The target is VirK, a protein from Legionella.

Target sequence: MKKTVLSLMAAAAFSVQAAELASFPEVADAVSHGQVLSFVWSVKNCVSEMPLPDVTTSIQPNAIMLIAGQLVTASDRHFTLNDPFLPGTPAFGYSKFELTADGKAALKITLMRAADYSKVKEYSIQCHLGNGLNIFTAG

Starting nanobody, numbered sequentially along the chain: QVQLQESGGGLVQAGGSLRLSCAVSGITIDDYLMYWYRQAPGKQRELVAIILKYDRTKYADSAKGRFTISRDNTKNTVYLQMDNLKPEDTAVYYCNASRISGNYWGQGTQVTVSS

Predicted complex (target, then binder):
Amino acid sequence: MKKTVLSLMAAAAFSVQAAELASFPEVADAVSHGQVLSFVWSVKNCVSEMPLPDVTTSIQPNAIMLIAGQLVTASDRHFTLNDPFLPGTPAFGYSKFELTADGKAALKITLMRAADYSKVKEYSIQCHLGNGLNIFTAG
Amino acid sequence: QVQLQESGGGLVQAGGSLRLSCAVSGITIDDYLMYWYRQAPGKQRELVAIILKYDRTKYADSAKGRFTISRDNTKNTVYLQMDNLKPEDTAVYYCNASRISGNYWGQGTQVTVSS
Repeated sequence: MKKTVLSLMAAAAFSVQAAELASFPEVADAVSHGQVLSFVWSVKNCVSEMPLPDVTTSIQPNAIMLIAGQLVTASDRHFTLNDPFLPGTPAFGYSKFELTADGKAALKITLMRAADYSKVKEYSIQCHLGNGLNIFTAG
Repeated sequence: QVQLQESGGGLVQAGGSLRLSCAVSGITIDDYLMYWYRQAPGKQRELVAIILKYDRTKYADSAKGRFTISRDNTKNTVYLQMDNLKPEDTAVYYCNASRISGNYWGQGTQVTVSS
């Protein structure tokens, strides 16, 4: 009996992990309960008008909305100095994410100069929940 | 002008098979996520199957093991092979090409499965 307790405690150590939200209802429920979500974009698995790099990016959006139970939107702004289209110059990347109830996922990034918010470049990709976009709770 | 033209629907007895085709012009299907949806009378349109980058596929639970989505990029055509058809598969089937800059739908093809 006492030796079995040690085995149960070791098994419990594997329970702490970010949970993937594999369906729109799971994502919508998480948004409705105010959970912190990580959006992981595997860009090469998506489609775009432009060639896509082999990039994976993880973003915790700072604003998330569930609209009419059918649309999740999220946005984020990040600072960077080394964007390939503006190397060595301070810039903001504004990301707008949209997920519809059928699992279609879109990401639009607007690259802007930090000094005056002038637009340099815009990137758009279309992905699908579970392929190109994976969403996780913070755990 | 982008056109998606579905074909291959019709009347079939339960247990039978149909192959749907979606011939696409005006865009290159490899640049889009390609979908099959269906809509039965009085019901919401529902996702059936997706063909993703590198020919990866996903299916609704109702379609798994019975339906197969595929494409031929040289013919710019997407297919849905439907086997072991059931009366509840009766619906209008729609092809969809989706990208942020464009979301295109076909007119649909009727599939009717009799018992």

Every structure and binding outcome described here comes from a computer prediction, not from an experiment.

## Design 1: L33M + K53V

The binder's Leu33, in CDR1, rests against target Val47, Gln126 and Cys127, while its Lys53, in CDR2, lies along target Asn45, Cys46 and Val47. Changing both is expected to hurt badly. The model cannot place the variant with confidence, so there are no new contacts to read and no way to divide the blame. The starting nanobody remains the baseline.

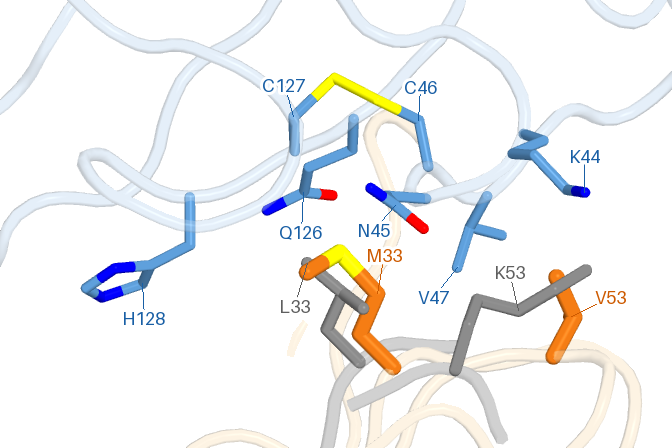
L33M + K53V near target Asn45, Val47, Gln126 and Cys127, with old side chains in gray, new ones in orange and target residues in blue. The close-ups each come from a single predicted structure, whose polar contacts are dashed; the discussion ignores those that don't recur across predictions.

## Design 2: Y35L

Tyr35, also in the binder's CDR1, packs against target Lys104 and His128 and hydrogen-bonds to the histidine. With leucine here, the nanobody is far less likely to bind, by the model, and no reliable pose emerges. Leucine has neither the flat ring nor the hydroxyl, and this site may need both.

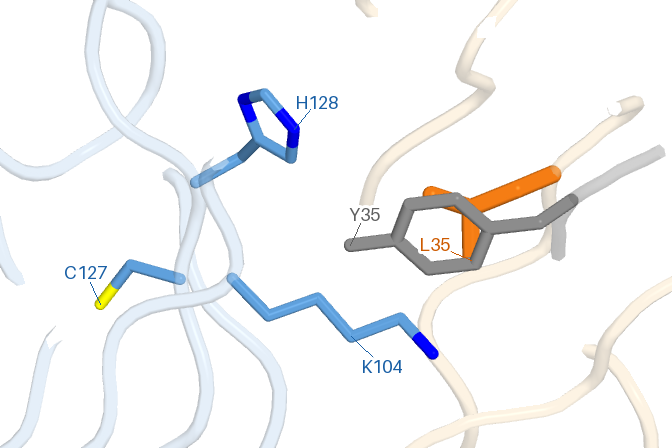
Y35L beside target Lys104 and His128.

## Design 3: S101L

In CDR3, the binder's Ser101 touches target Glu49 and forms a hydrogen bond with it. Leucine brings a predicted loss. It still contacts Glu49, now hydrogen-bonding through its backbone, but reaches nothing else. Giving up a hydroxyl beside an acidic residue, with no new partner in return, is probably a poor trade.

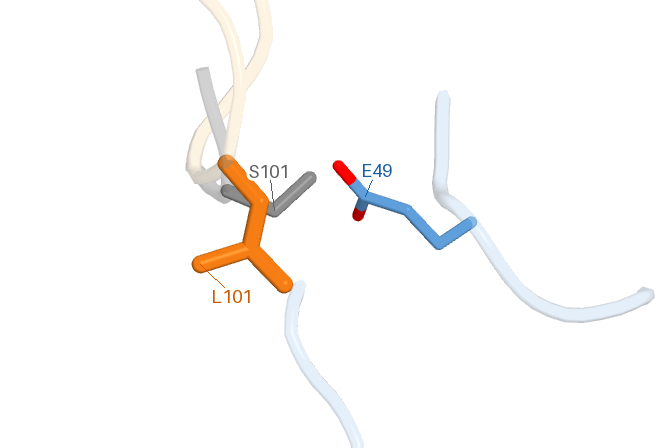
S101L next to target Glu49.

## Design 4: I100V

The binder's Ile100, in CDR3, lies across the target's strand residues Ala106, Ser124, Ile125 and Gln126, and its backbone hydrogen-bonds to Gln126. Trimming it to valine is expected to help, and I100V enters the baseline. Valine keeps the hydrogen bond and all the packing except that with Ile125. It may sit more comfortably on the strands, though the contacts alone do not explain the improvement.

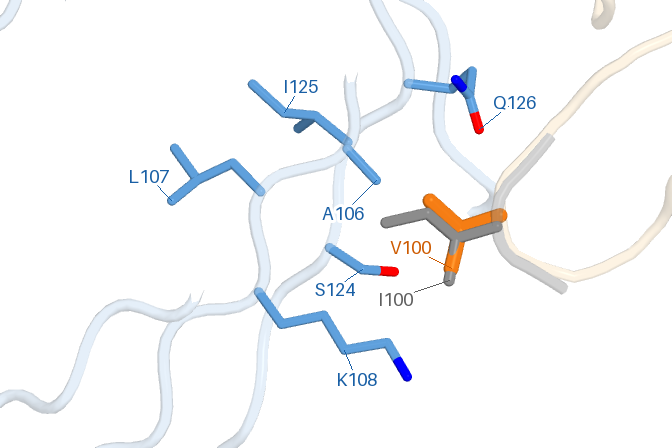
I100V among target Ala106, Ser124, Ile125 and Gln126.

## Design 5: V100F

The binder's new Val100 touches target Ala106, Ser124 and Gln126, with a backbone bond to the last. Phenylalanine leaves predicted binding about level, so valine stays. The ring keeps Ala106 and Ser124 and adds Lys108 and Ile125, but both links to Gln126 disappear. Elsewhere, binder Lys58 picks up contact with target His128. The extra packing may roughly pay for the lost hydrogen bond.

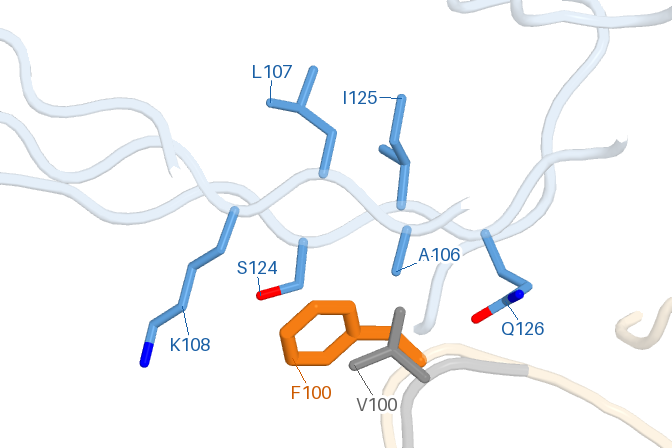
V100F with target Ala106, Lys108, Ser124, Ile125 and Gln126.

## Design 6: Y54A

Tyr54, in the binder's CDR2, hydrogen-bonds to the backbone of target Lys44. Cutting it back to alanine yields neither a predicted gain nor a loss, and the baseline is unchanged. Ala54 has no lasting contact with the target, and binder Arg99 trades its packing on target Val47 and Ser48 for Gln126. The bond to Lys44 seems dispensable, perhaps because water can satisfy that loop equally well.

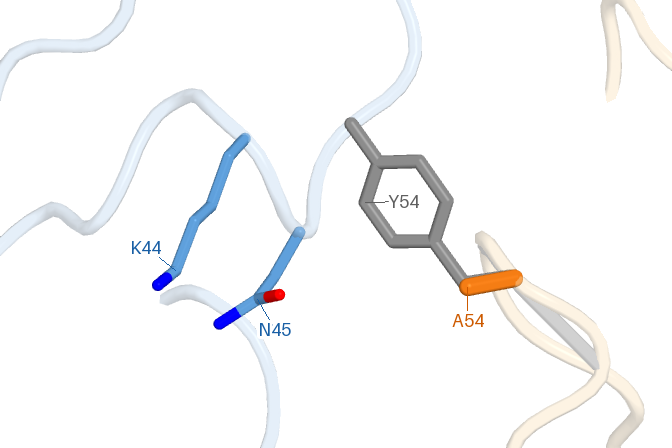
Y54A near target Lys44 and Asn45.

## Design 7: L33V

This design shortens the binder's Leu33, which spans target Val47, Gln126 and Cys127. The predicted loss is large, and the model finds no convincing way to dock the variant. Valine is still hydrophobic, but it branches closer to the backbone and probably cannot bridge the target's loop and strand as leucine does.

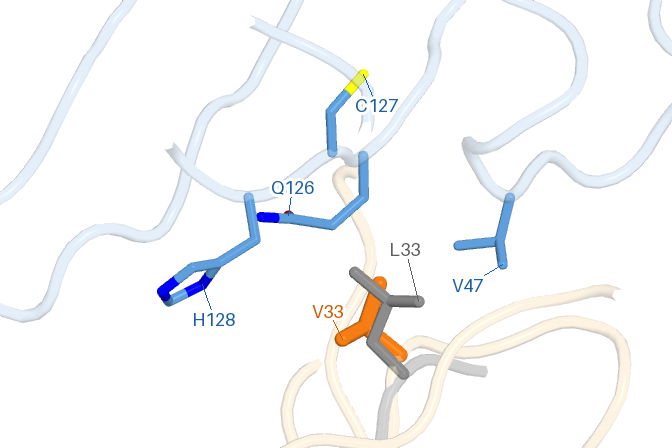
L33V facing target Val47, Gln126 and Cys127.

## Design 8: N96D + N103M

In the baseline, the binder's CDR3 residues Asn96 and Asn103 both hydrogen-bond to target Lys104. The double change is expected to hurt and is not kept. Asp96 forms a salt bridge with the lysine and binder Ser98 adds a hydrogen bond to it, but Met103 only grazes it. Binder Arg99 also loses its packing on target Val47 and Ser48. Either change could be responsible, and a new salt bridge evidently does not guarantee a better prediction.

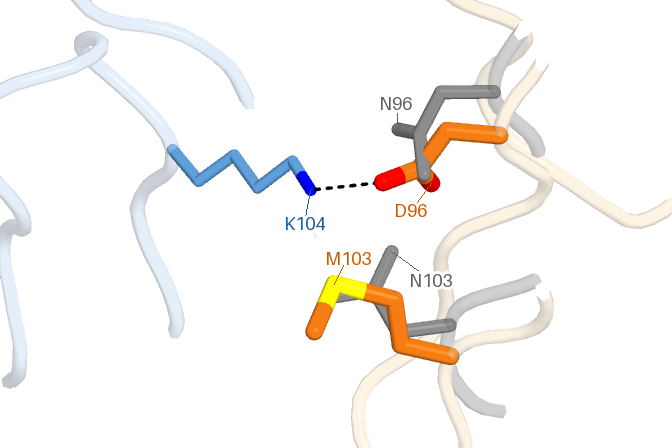
N96D + N103M around target Lys104.

## Design 9: Y35R

Arginine replaces the binder's Tyr35, the ring that contacts target Lys104 and hydrogen-bonds to His128. By the model, binding becomes much less likely, with no trustworthy pose to inspect. Arginine can donate hydrogen bonds, but it is flexible and would bring a positive charge close to Lys104, which probably makes it a poor substitute.

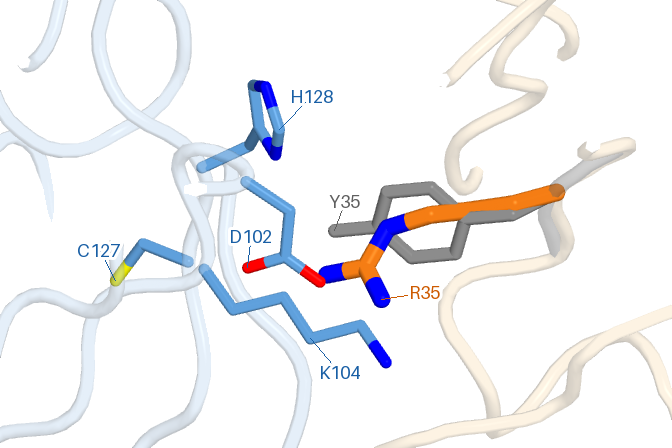
Y35R laid onto the earlier design's pose, near target Asp102, Lys104 and His128.

## Design 10: S101Y

The binder's Ser101, whose only partner is target Glu49, now becomes tyrosine. The result is a predicted gain, and S101Y joins I100V in the baseline. Tyr101 gives up the serine's hydrogen bond but packs against Glu49 and extends to target Lys108 and Ser124. Reach is the likely advantage: leucine touched only Glu49, whereas this long ring with a polar tip links the loop to the strands.

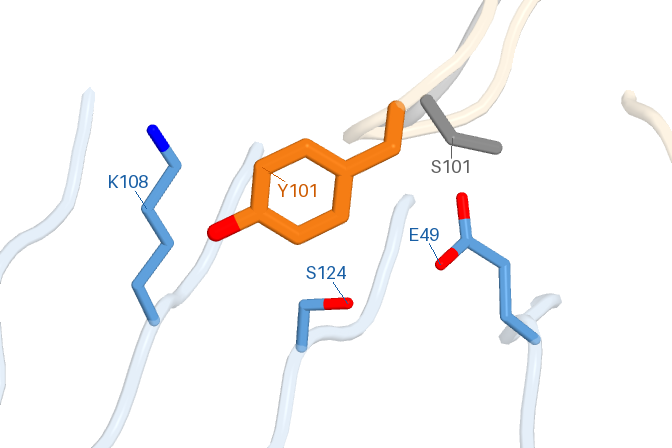
S101Y with target Glu49, Lys108 and Ser124.

## Design 11: L33N

Asparagine is similar in shape to the binder's Leu33 but polar, and here it takes that residue's place against target Val47, Gln126 and Cys127. This is expected to hurt severely. Asn33 retains only Val47. The damage spreads, as binder Tyr35 stops packing on target His128 and binder Lys53 and Arg99 both leave Val47. Leucine's nonpolar bulk appears to seat the neighboring contacts as well as its own.

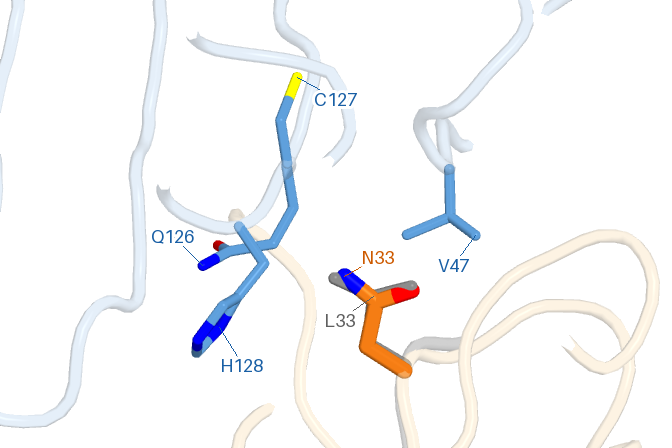
L33N near target Val47, Gln126, Cys127 and His128.

## Design 12: L52V

The binder's Leu52, in CDR2, leans on target Asn131. Valine produces a steep predicted loss. It touches target Asn45 instead, binder Lys53 loses Asn45 and Val47, and the framework residue Tyr37 loses its hydrogen bond to target Asp102. Binder Arg56 also ends up near target Lys44, pairing two positive charges. The shorter side chain probably lets CDR2 settle in a less favorable position.

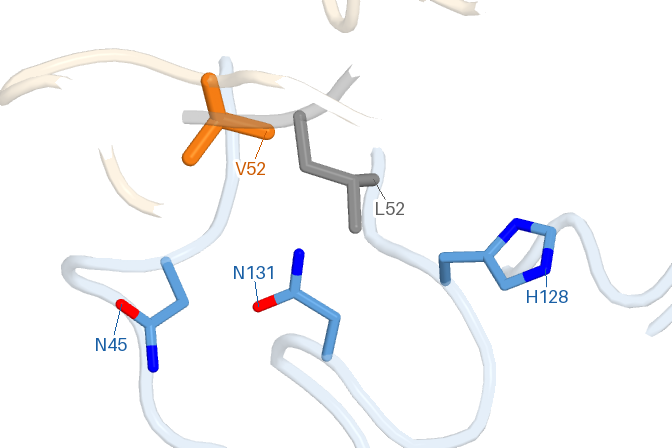
L52V among target Asn45, His128 and Asn131.

## Design 13: Y35W

This design puts a larger aromatic in place of the binder's Tyr35, between target Lys104 and His128. The variant is far less likely to bind, by the model, and its placement is uncertain. Tryptophan is bulkier and lacks the hydroxyl. With leucine and arginine faring as poorly, the site seems to need tyrosine's particular size and hydrogen-bonding geometry.

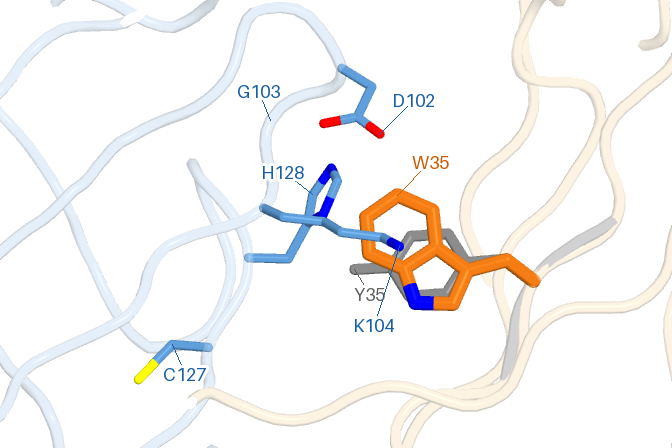
Y35W laid onto the earlier design's pose, near target Asp102, Lys104 and His128.

## Design 14: V100F

With Tyr101 beside it, the binder's Val100 now contacts target Ala106, Lys108, Ser124, Ile125 and Gln126, and keeps its backbone bond to Gln126. Phenylalanine in this setting is expected neither to help nor to hurt, so valine is retained. The ring adds target Leu107 but gives up Gln126, while binder Asn103 gains a hydrogen bond to target Lys104. As before, the exchanges seem to cancel.

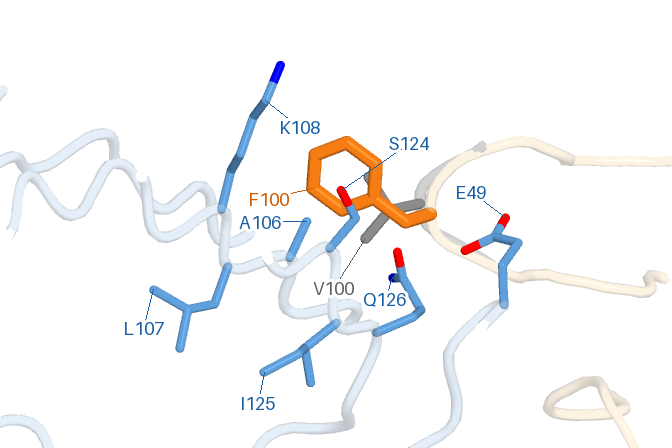
V100F with target Ala106, Leu107, Lys108, Ser124 and Gln126.

## Design 15: L33N + Y101S

The binder's Leu33 covers target Val47, Gln126 and Cys127, and its Tyr101 covers Glu49, Lys108 and Ser124. Replacing both gives a large predicted loss. Asn33 again holds only Val47, and Ser101 makes just a hydrogen bond to Glu49. New contacts from binder Leu52 to target His128 and from binder Ser98 to target Gln126 do not compensate. Designs 10 and 11 suggest that both changes cost something, and L33N alone was enough for a large drop.

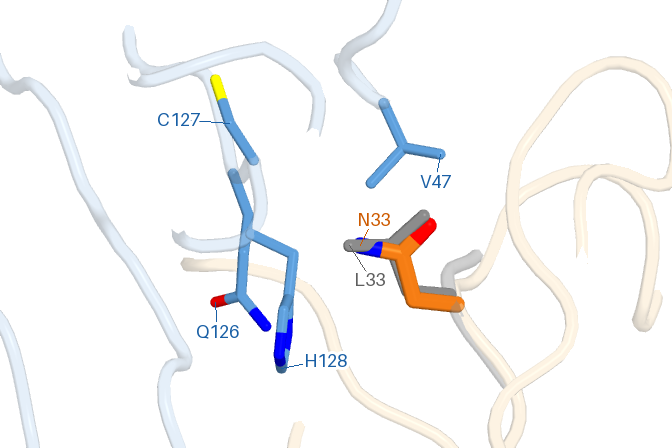
L33N near target Val47, Gln126 and Cys127.

## Design 16: V100D

Aspartate puts a negative charge where the binder's Val100 lies on the target's strands, from Ala106 and Lys108 across to Gln126. The change is expected to hurt greatly. Asp100 keeps Ser124 and Ile125 but leaves Ala106, Lys108 and Gln126, hydrogen-bonding instead to target Ser48, Ser124 and the backbone of Glu49. Binder Tyr54 also lets go of target Lys44. Those new bonds probably cannot repay lost nonpolar packing and the cost of holding a charge near acidic Glu49.

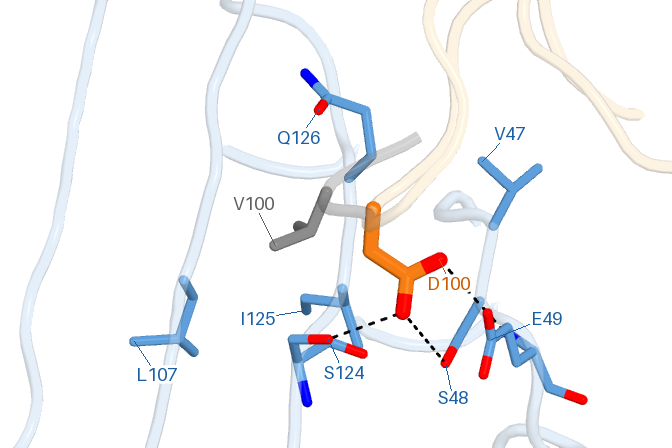
V100D among target Ser48, Glu49, Ser124 and Gln126.

## Design 17: Y32W

Tyr32, in the binder's CDR1, only brushes target Val47. Tryptophan nevertheless causes a heavy predicted loss. It makes no more contact than tyrosine did. Binder Lys53 loses target Val47 and binder Tyr101 loses target Glu49, although binder Leu52 gains target His128. The position's own contacts do not explain the result, but the larger ring may disturb the surrounding binder loops.

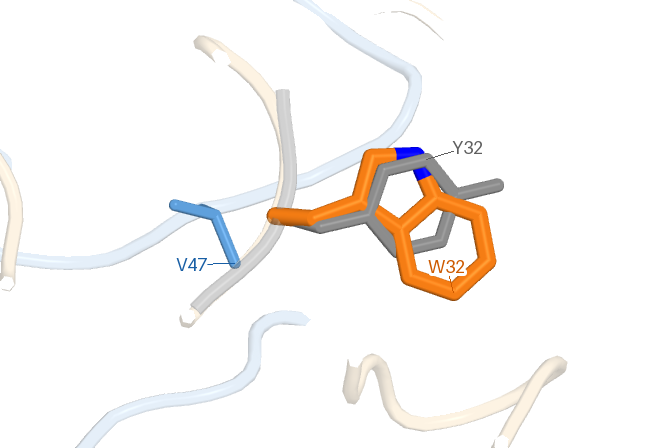
Y32W beside target Val47.

## Design 18: D31A + I50G

The binder's Asp31, in CDR1, has only a marginal contact with target Val47, and its Ile50, in CDR2, packs against target His128. With both reduced, the nanobody is more likely to bind, by the model, and the pair is carried forward.

Ala31 remains marginal and Gly50 makes no persistent contact. Around them, binder Leu52 gains target His128, binder Lys58 hydrogen-bonds to the backbone of target Leu129, and binder Tyr37 packs on target Lys104, while binder Lys53 loses target Val47. Removing the isoleucine may let its neighbors close in, but neither change was tested alone, so the credit belongs to the pair.

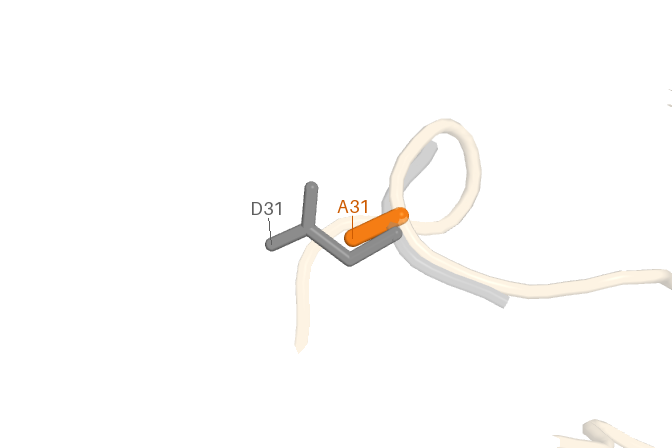
D31A, with no target residue close enough to be drawn.

## The final design

Design 18 is the best overall and carries D31A + I50G + I100V + S101Y. Its interface is modelled with confidence, and it represents a large predicted gain over the start.

Final sequence: QVQLQESGGGLVQAGGSLRLSCAVSGITIDAYLMYWYRQAPGKQRELVAGILKYDRTKYADSAKGRFTISRDNTKNTVYLQMDNLKPEDTAVYYCNASRVYGNYWGQGTQVTVSS

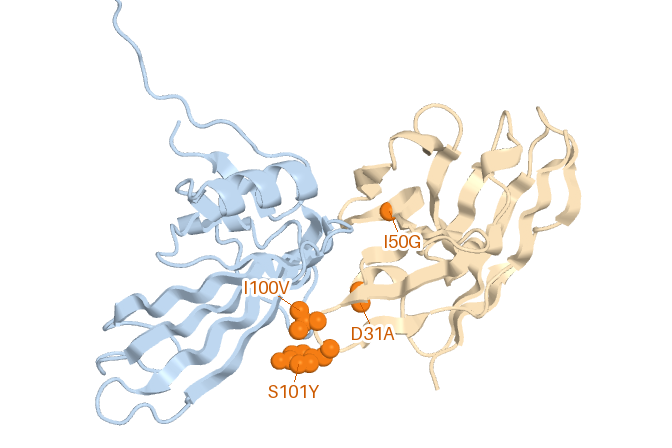
The whole final complex, with the target in pale blue, the binder in pale orange and side chains that differ from the start as orange spheres.

## What the predictions favor

The predictions favor a binder that keeps leucine at 33, bridging target Val47 to Gln126 and Cys127, and tyrosine at 35, against target Lys104 and His128. Every replacement tried at these positions came with a large predicted loss. Binder position 52 likewise prefers leucine to valine, and in the final design it touches target His128 and Asn131.

In CDR3, position 100 favors a nonpolar side chain on the target's strands. Valine improves on isoleucine, and phenylalanine does about as well as valine. Position 101 favors tyrosine, which in the final model packs on target Glu49 and hydrogen-bonds to Lys108. Polar contacts complete the interface: binder Arg99 forms a salt bridge with target Glu49, binder Tyr37 bonds to target Asp102, and binder Asn96 bonds to target Lys104, though none was tested alone.

Binder position 54 tolerates alanine, and small residues at 31 and 50 are favored as a pair. The predictions argue against shortening either key leucine, making position 33 polar, replacing Tyr35, enlarging Tyr32 to tryptophan, or placing leucine at 101 or aspartate at 100.